User: The target is dopamine N-acetyltransferase isoform X2 from Myrmicinae ants, possibly just one domain of it.

Target sequence: MSSSSSEDCLTVIDVPENRYEEALDHLRWNFFADEPLNNAVGLCSRGESQRELERHCLFTLKQGYSRMLVNKKGAIAGMALNGILKKGEREEAERRLDELKDEKFKTIFRLLYKLNDKIDLFTKYDVAELFECRILSVDADHRGKGLANILMADSVETAKNAGFKHALRLICMG

Starting minibinder: SLENLSPEEMRARLMPVLREEAARYREANGLPPDDNATDDEVEAAVAGMPMVAGDDFVPLPPDAYQ

Backbone model:
Amino acid sequence: MSSSSSEDCLTVIDVPENRYEEALDHLRWNFFADEPLNNAVGLCSRGESQRELERHCLFTLKQGYSRMLVNKKGAIAGMALNGILKKGEREEAERRLDELKDEKFKTIFRLLYKLNDKIDLFTKYDVAELFECRILSVDADHRGKGLANILMADSVETAKNAGFKHALRLICMG
Amino acid sequence: SLENLSPEEMRARLMPVLREEAARYREANGLPPDDNATDDEVEAAVAGMPMVAGDDFVPLPPDAYQ
């Protein structure tokens, strides 16, 4: 008898608002500790909340472009947190970062903002908004199956279906 | 003592992570290793990639998504 039948039938759906807390719990158990930058500085333990990271994730979820892989029972196997970056928002986010107390969170996000600021994509593509795939998180029990790439491809299609042309960050940095 | 890392100490912990991501990208796309890349070149190579918890993520060149 196969022990993996329910997990072999995964579908990608929108993250509904009434499941945002469940989504945050998935992130606490998987992304918050297991993401390599977070892990390298010991940002938090698996299952532990980190205030600034939760606020970042919830803000992104509320923008309405995030997607999740679910099994037949509806359990989350993985997530893509997708957001919209408007011209000028990165600079404001950088200023607000200096007001925070968590030095580990600040260091990671200063690095990410530095990396993303090297090319002015708003000018390059003459757009006021960019679709960003910010976070890919795969449940520890589902890793090694290519699910993060499936979620990334789905996120590109989500951007296209929403009318974003050349606005994915990965498109410009490859 | 890990709780009080300086920014330079934290960056030193982050650079090997970025180098591994850049190497993974190059391998996945058939590019030769670049053992002589500067820190700035590594950072440029991984700029714009999402934060990923999943060790099998293979970033693709931009034209693969267009």

How does this 66-residue binder sit?

Advisor: Its first helix lays M10, L14, V17 and L18 against a target patch that includes P36, L37, V41 and L111. Its short strand, M51 to A53, pairs with the target's backbone at R134, L136 and V138, and its F57 rests on target L136, A148, N149 and M152. Every structure and binding outcome here is a model's prediction, not a measurement.

User: Each variant builds on the parent, the best design so far. Binder R11 lies near target K114, and binder R13 leans on target A40. What does R11E/R13Y do?

Advisor: Predicted affinity is higher, and this becomes the parent. E11 forms a salt bridge with target K114 and touches L111, while Y13 hydrogen-bonds to the backbone of target A40. Relieving repulsion between positive charges may help, but this variant cannot separate the two edits.

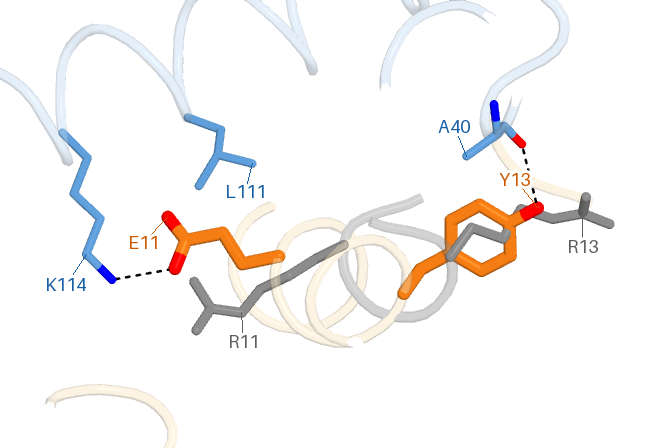
R11E/R13Y near target A40, L111 and K114, with old side chains gray, new ones orange and target residues blue. Only one of the repeated predictions is pictured each time, with dashes for its possible hydrogen bonds; the text goes by what most predictions agree on, which may be fewer bonds.

User: What about E11R alone, changing that partner of target K114?

Advisor: It is inferior by the score. Arginine again sets like charges together, which suggests that glutamate suits this spot better.

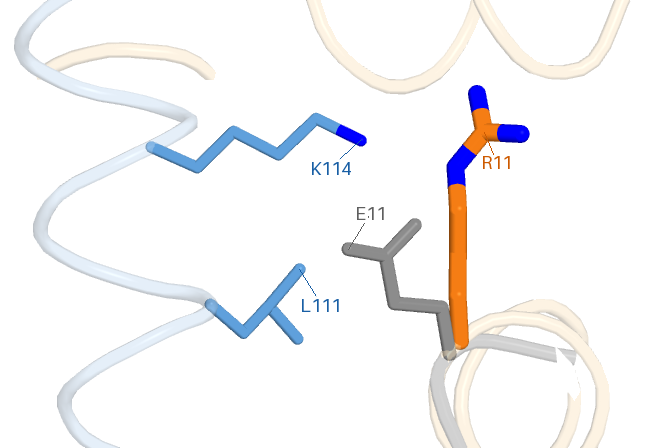
E11R beside target L111 and K114.

User: And F57D, at the ring resting on target L136, A148, N149 and M152?

Advisor: The model finds it less likely to bind. D57 hydrogen-bonds to the backbone of target G146 but gives up the ring's contacts, and binder D56 loses its backbone bonds there. A small, charged group probably cannot cover this largely nonpolar patch.

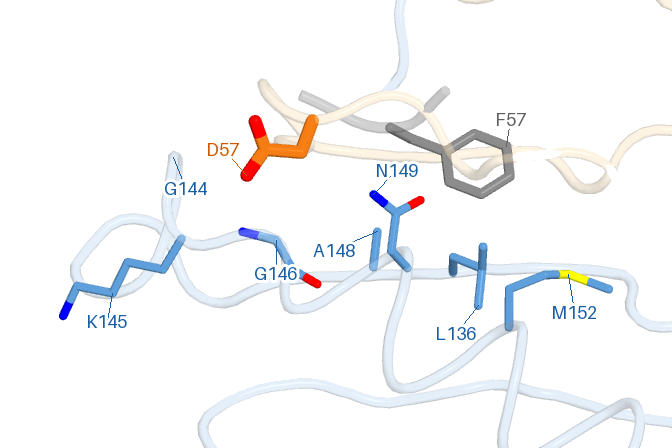
F57D with target L136, G146, A148, N149 and M152.

User: Binder M49 only grazes target L170 and I171. How does M49W fare?

Advisor: Predicted affinity is about the same, so the parent stays. The tryptophan finds no lasting contact.

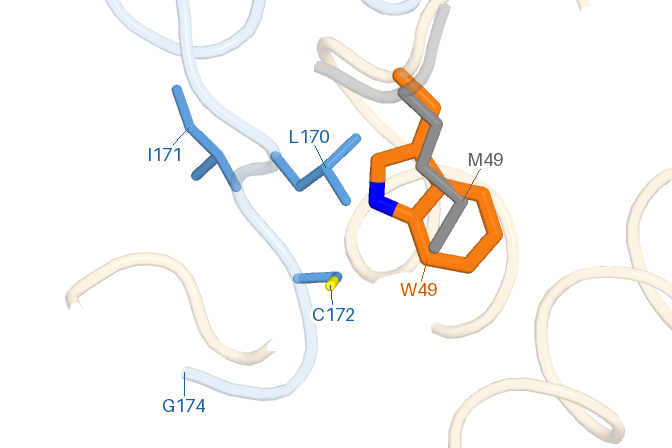
M49W near target L170 and I171.

User: Binder A44 brushes target K118, and binder D55 brushes target R143. What about A44W/D55F?

Advisor: The pair is computed to be unfavorable. W44 reaches target K118 and I119, but F55 has no stable partner, and binder F57 loses target L136 and M152. That loosening may outweigh the gain, though neither edit can be singled out.

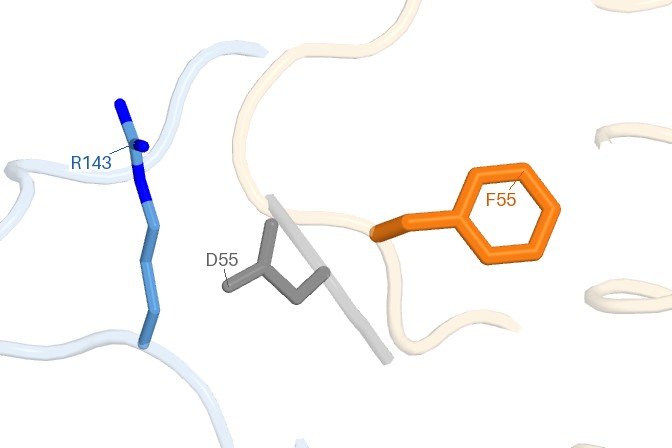
D55F near target R143.

User: Binder A47 skims target L115, while binder A53 sits against target F31 and D34 and pairs with the target's backbone. And A47G/A53L?

Advisor: By the score, it is inferior. L53 touches target N30, F31, D34 and R143, but its backbone bonds to L136 and V138 disappear and the binder shifts. Leucine may be too bulky there, although glycine could also loosen the loop.

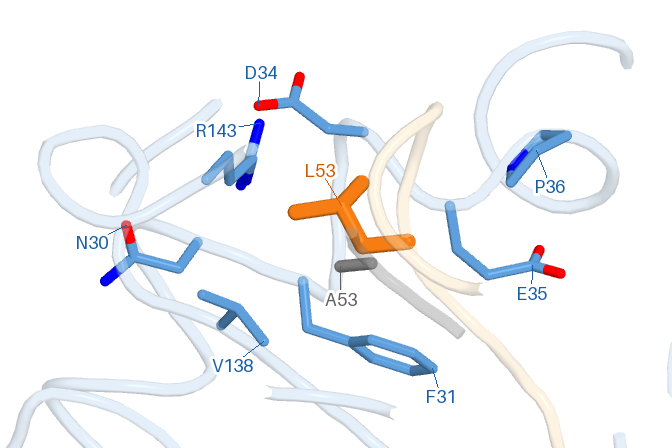
A53L among target N30, F31, D34, V138 and R143.

User: Binder G48 lies lightly against target R169 to I171, and binder M51 nestles among target F31, E35 and L112. What does G48A/M51Q give?

Advisor: Predicted affinity drops. The binder moves, A48 holds no contact, and Q51 loses both the packing and the backbone bonds to target R134 and L136. A polar amide plausibly suits this pocket poorly, but A48 may share the blame.

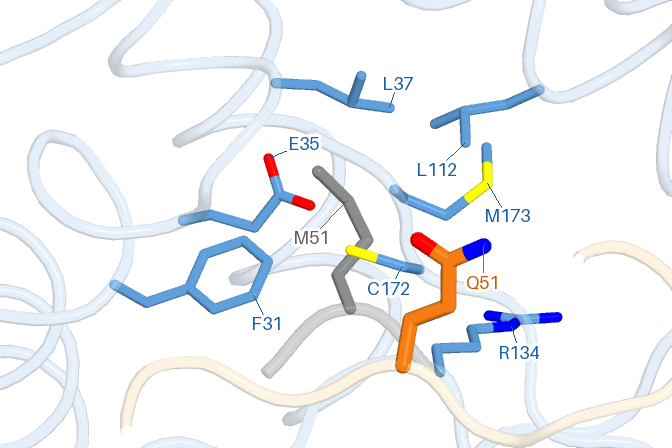
M51Q near target F31, E35, L112 and R134.

User: M51Y/Q66Y changes that same methionine, plus a glutamine that grazes target K160. What happens?

Advisor: This variant is less likely to bind, by the model. Y51 keeps the backbone pairing, adds target I108 and I135, and hydrogen-bonds to N38, while Y66 touches only lightly. Yet the binder shifts, and its P50 loses target C133. The extra contacts may come at the expense of overall fit.

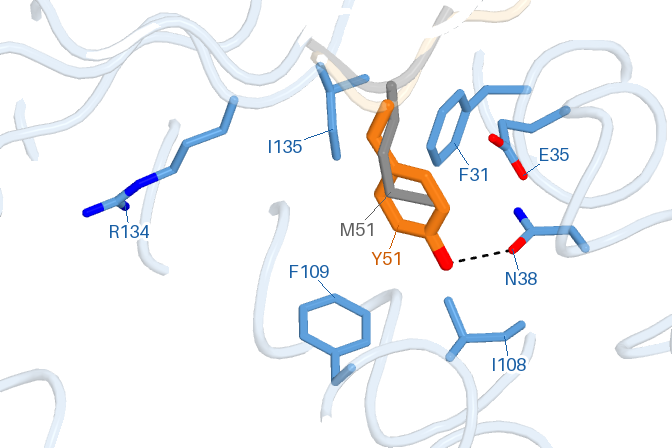
M51Y among target F31, E35, N38, I108 and I135.

User: Binder E21 is close to the like-charged target E35. What about E21D?

Advisor: The score is essentially level, and the parent stands. The shorter side chain withdraws from the target, so that repulsion seems to matter little.

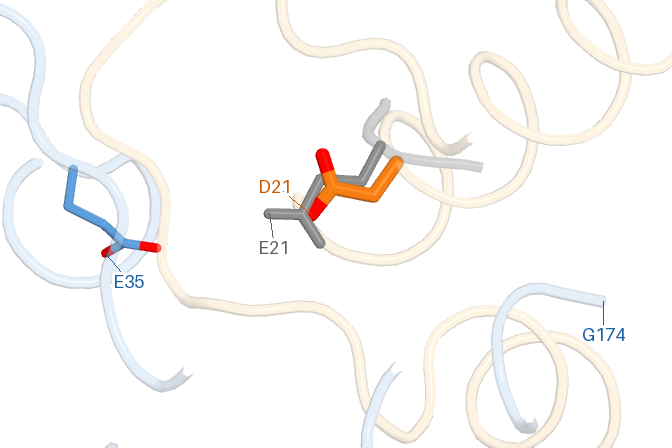
E21D near target E35.

User: And G48S alone, at the glycine skimming target R169 to I171?

Advisor: It is computed to be unfavorable. S48 only brushes target R169, and binder Y65 loses target L170. The contacts explain little, but the loop may need glycine's small size or backbone freedom.

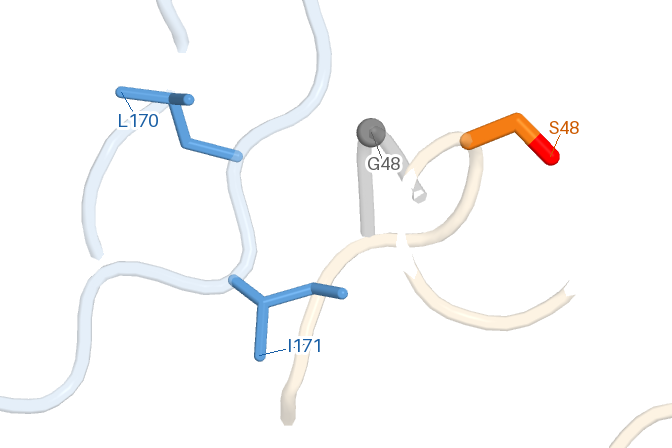
G48S near target L170 and I171.

User: Binder Y13 bonds to the backbone of target A40, and binder M49 still grazes target L170 and I171. How does Y13R/M49W do?

Advisor: It is superior by the score and becomes the parent. R13 leans on target A40, binder M10 regains target E103 and K104, and binder L14 adds target I108. W49 has no firm contact, and binder E11 loses its salt bridge. Since M49W alone is neutral, a better-seated helix with R13 is plausible, though the edits may act together.

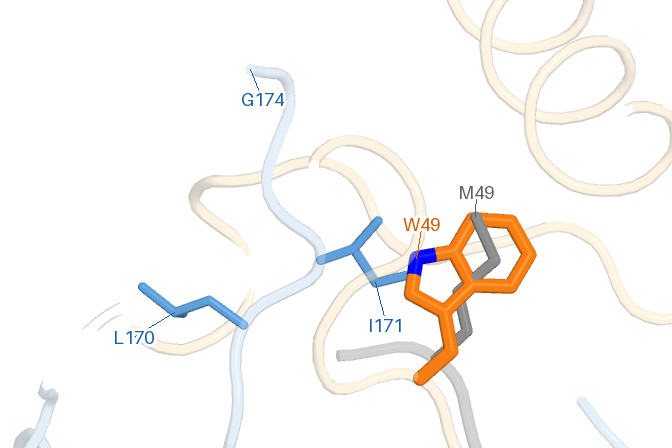
M49W near target L170, I171 and G174.

User: Binder E43 forms salt bridges with target K114 and K118, and binder Y65 touches target L168. What about E43L/Y65F?

Advisor: Predicted affinity is lower. L43 lies on target L111, K114 and L115, and F65 settles around target V156 and K160. Both salt bridges vanish, as does binder G48's bond to target N116. Lost charge pairing is a likely cost, though the edits are not separated.

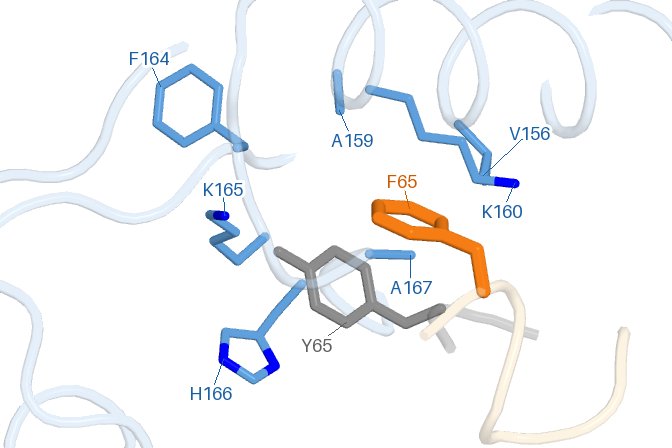
Y65F near target V156, A159 and K160.

User: Binder V17 covers target P36 and L37. And V17A?

Advisor: The model rates binding less likely. Alanine keeps only P36, and although binder L18 picks up L37, valine probably fills the space better.

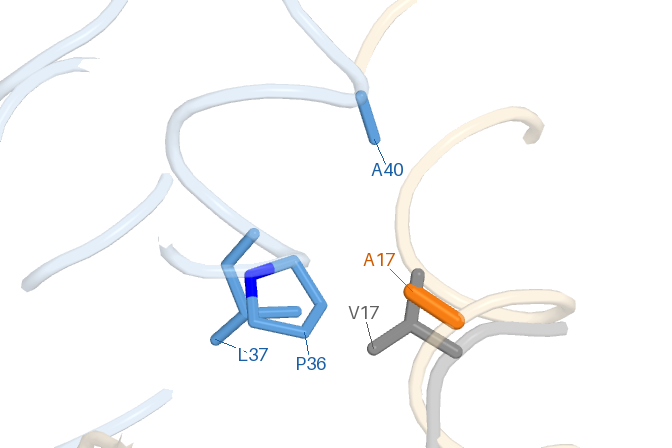
V17A beside target P36 and L37.

User: Binder L14 sits among target L37, V41, I108 and L111. What does L14W do?

Advisor: The edit is computed to be unfavorable. W14 hydrogen-bonds to the backbone of target L37 and reaches L112, but loses V41. Binder L18 loses target L111, and binder E43 its bridge to target K114, so the large ring may displace its neighbors.

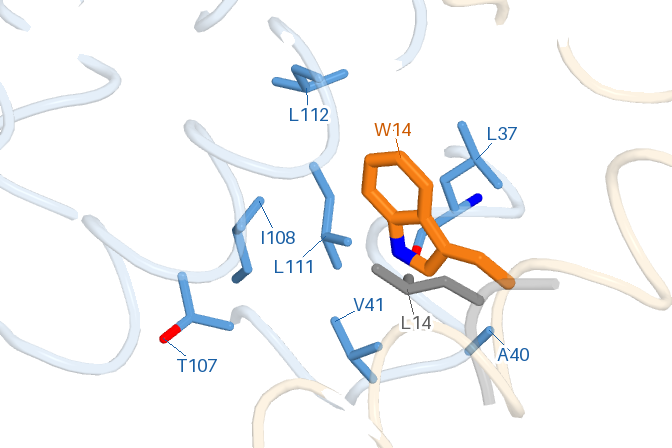
L14W among target L37, V41, I108, L111 and L112.

User: Binder A47 now rests on target L115, with binder F57 still on the patch around target M152. What about A47F/F57Q?

Advisor: Predicted affinity is far lower. F47 adds target L170, but Q57 holds nothing, the binder shifts, and its G48 loses target N116. Losing the ring at 57 fits the F57D result, though crowding by F47 may contribute.

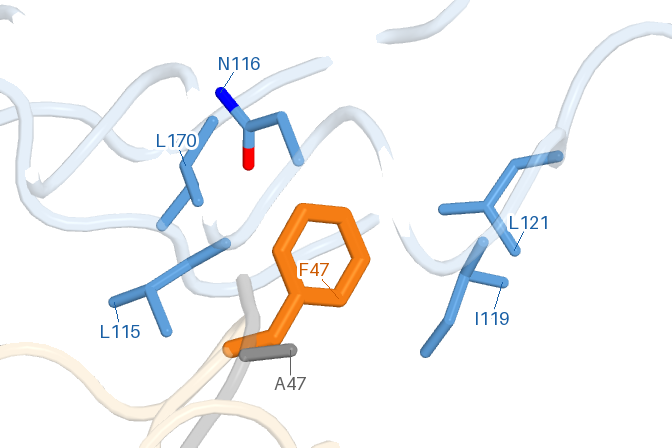
A47F near target L115, N116 and L170.

User: Binder A45 has no regular contact with the target. And A45L?

Advisor: The score hardly moves, and the parent stays. Leucine finds no partner either.

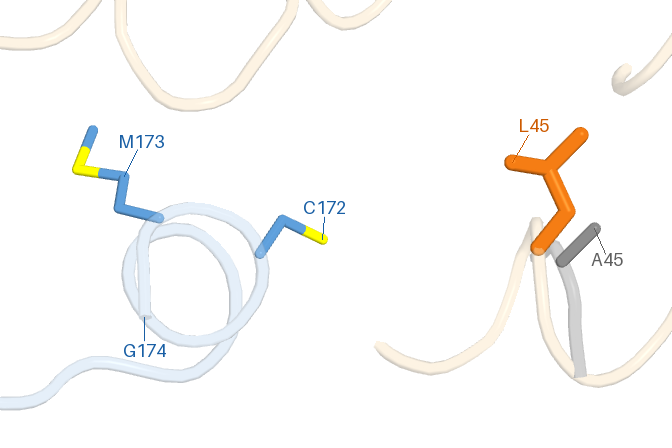
A45L with target C172, M173 and G174.

User: Binder P16, in the first helix, also lacks a lasting contact. What about P16E?

Advisor: This variant is more likely to bind, by the model, and is carried forward. E16 makes no stable contact, so the interface does not explain the gain. Proline lacks the amide hydrogen used in helical hydrogen bonds, so replacing it may steady the helix.

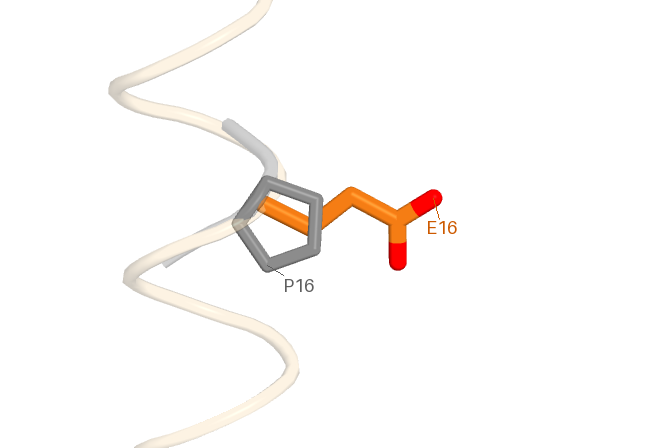
P16E, with no target residue close enough to be drawn.

User: Which design is best overall?

Advisor: The one carrying R11E/P16E/M49W, with R13 restored. It is far superior to the start by the score, and its interface is confidently predicted.

Final sequence: SLENLSPEEMEARLMEVLREEAARYREANGLPPDDNATDDEVEAAVAGWPMVAGDDFVPLPPDAYQ

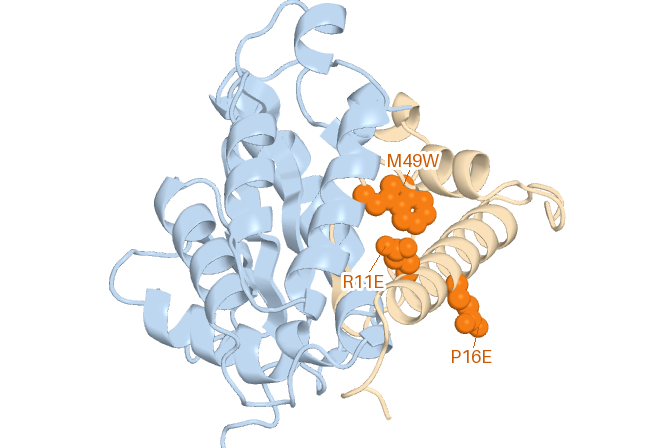
The final complex, with the target pale blue, the binder pale orange and side chains that differ from the start as orange spheres.

User: What does this target want from a binder?

Advisor: The predictions favor medium-sized nonpolar side chains, binder M10, L14, V17 and L18, over the target surface around L37, V41 and L111, on a helix without proline at 16. They favor a strand paired with target R134 and L136, with methionine at binder 51 and probably a small residue at 53. Binder 57 suits a nonpolar ring against target L136 and M152, and binder 48 suits glycine. Near target K114 and K118, glutamate is favored at binder 11 and probably 43, although only E43 keeps its salt bridges in the final model.

They disfavor positive charge at binder 11, polar replacements at 51 or 57, shrinking 17, and large rings at 14 or perhaps 51. Added bulk at 45 or 49 alone brings no predicted gain, and new contacts tend not to pay when they unseat existing ones.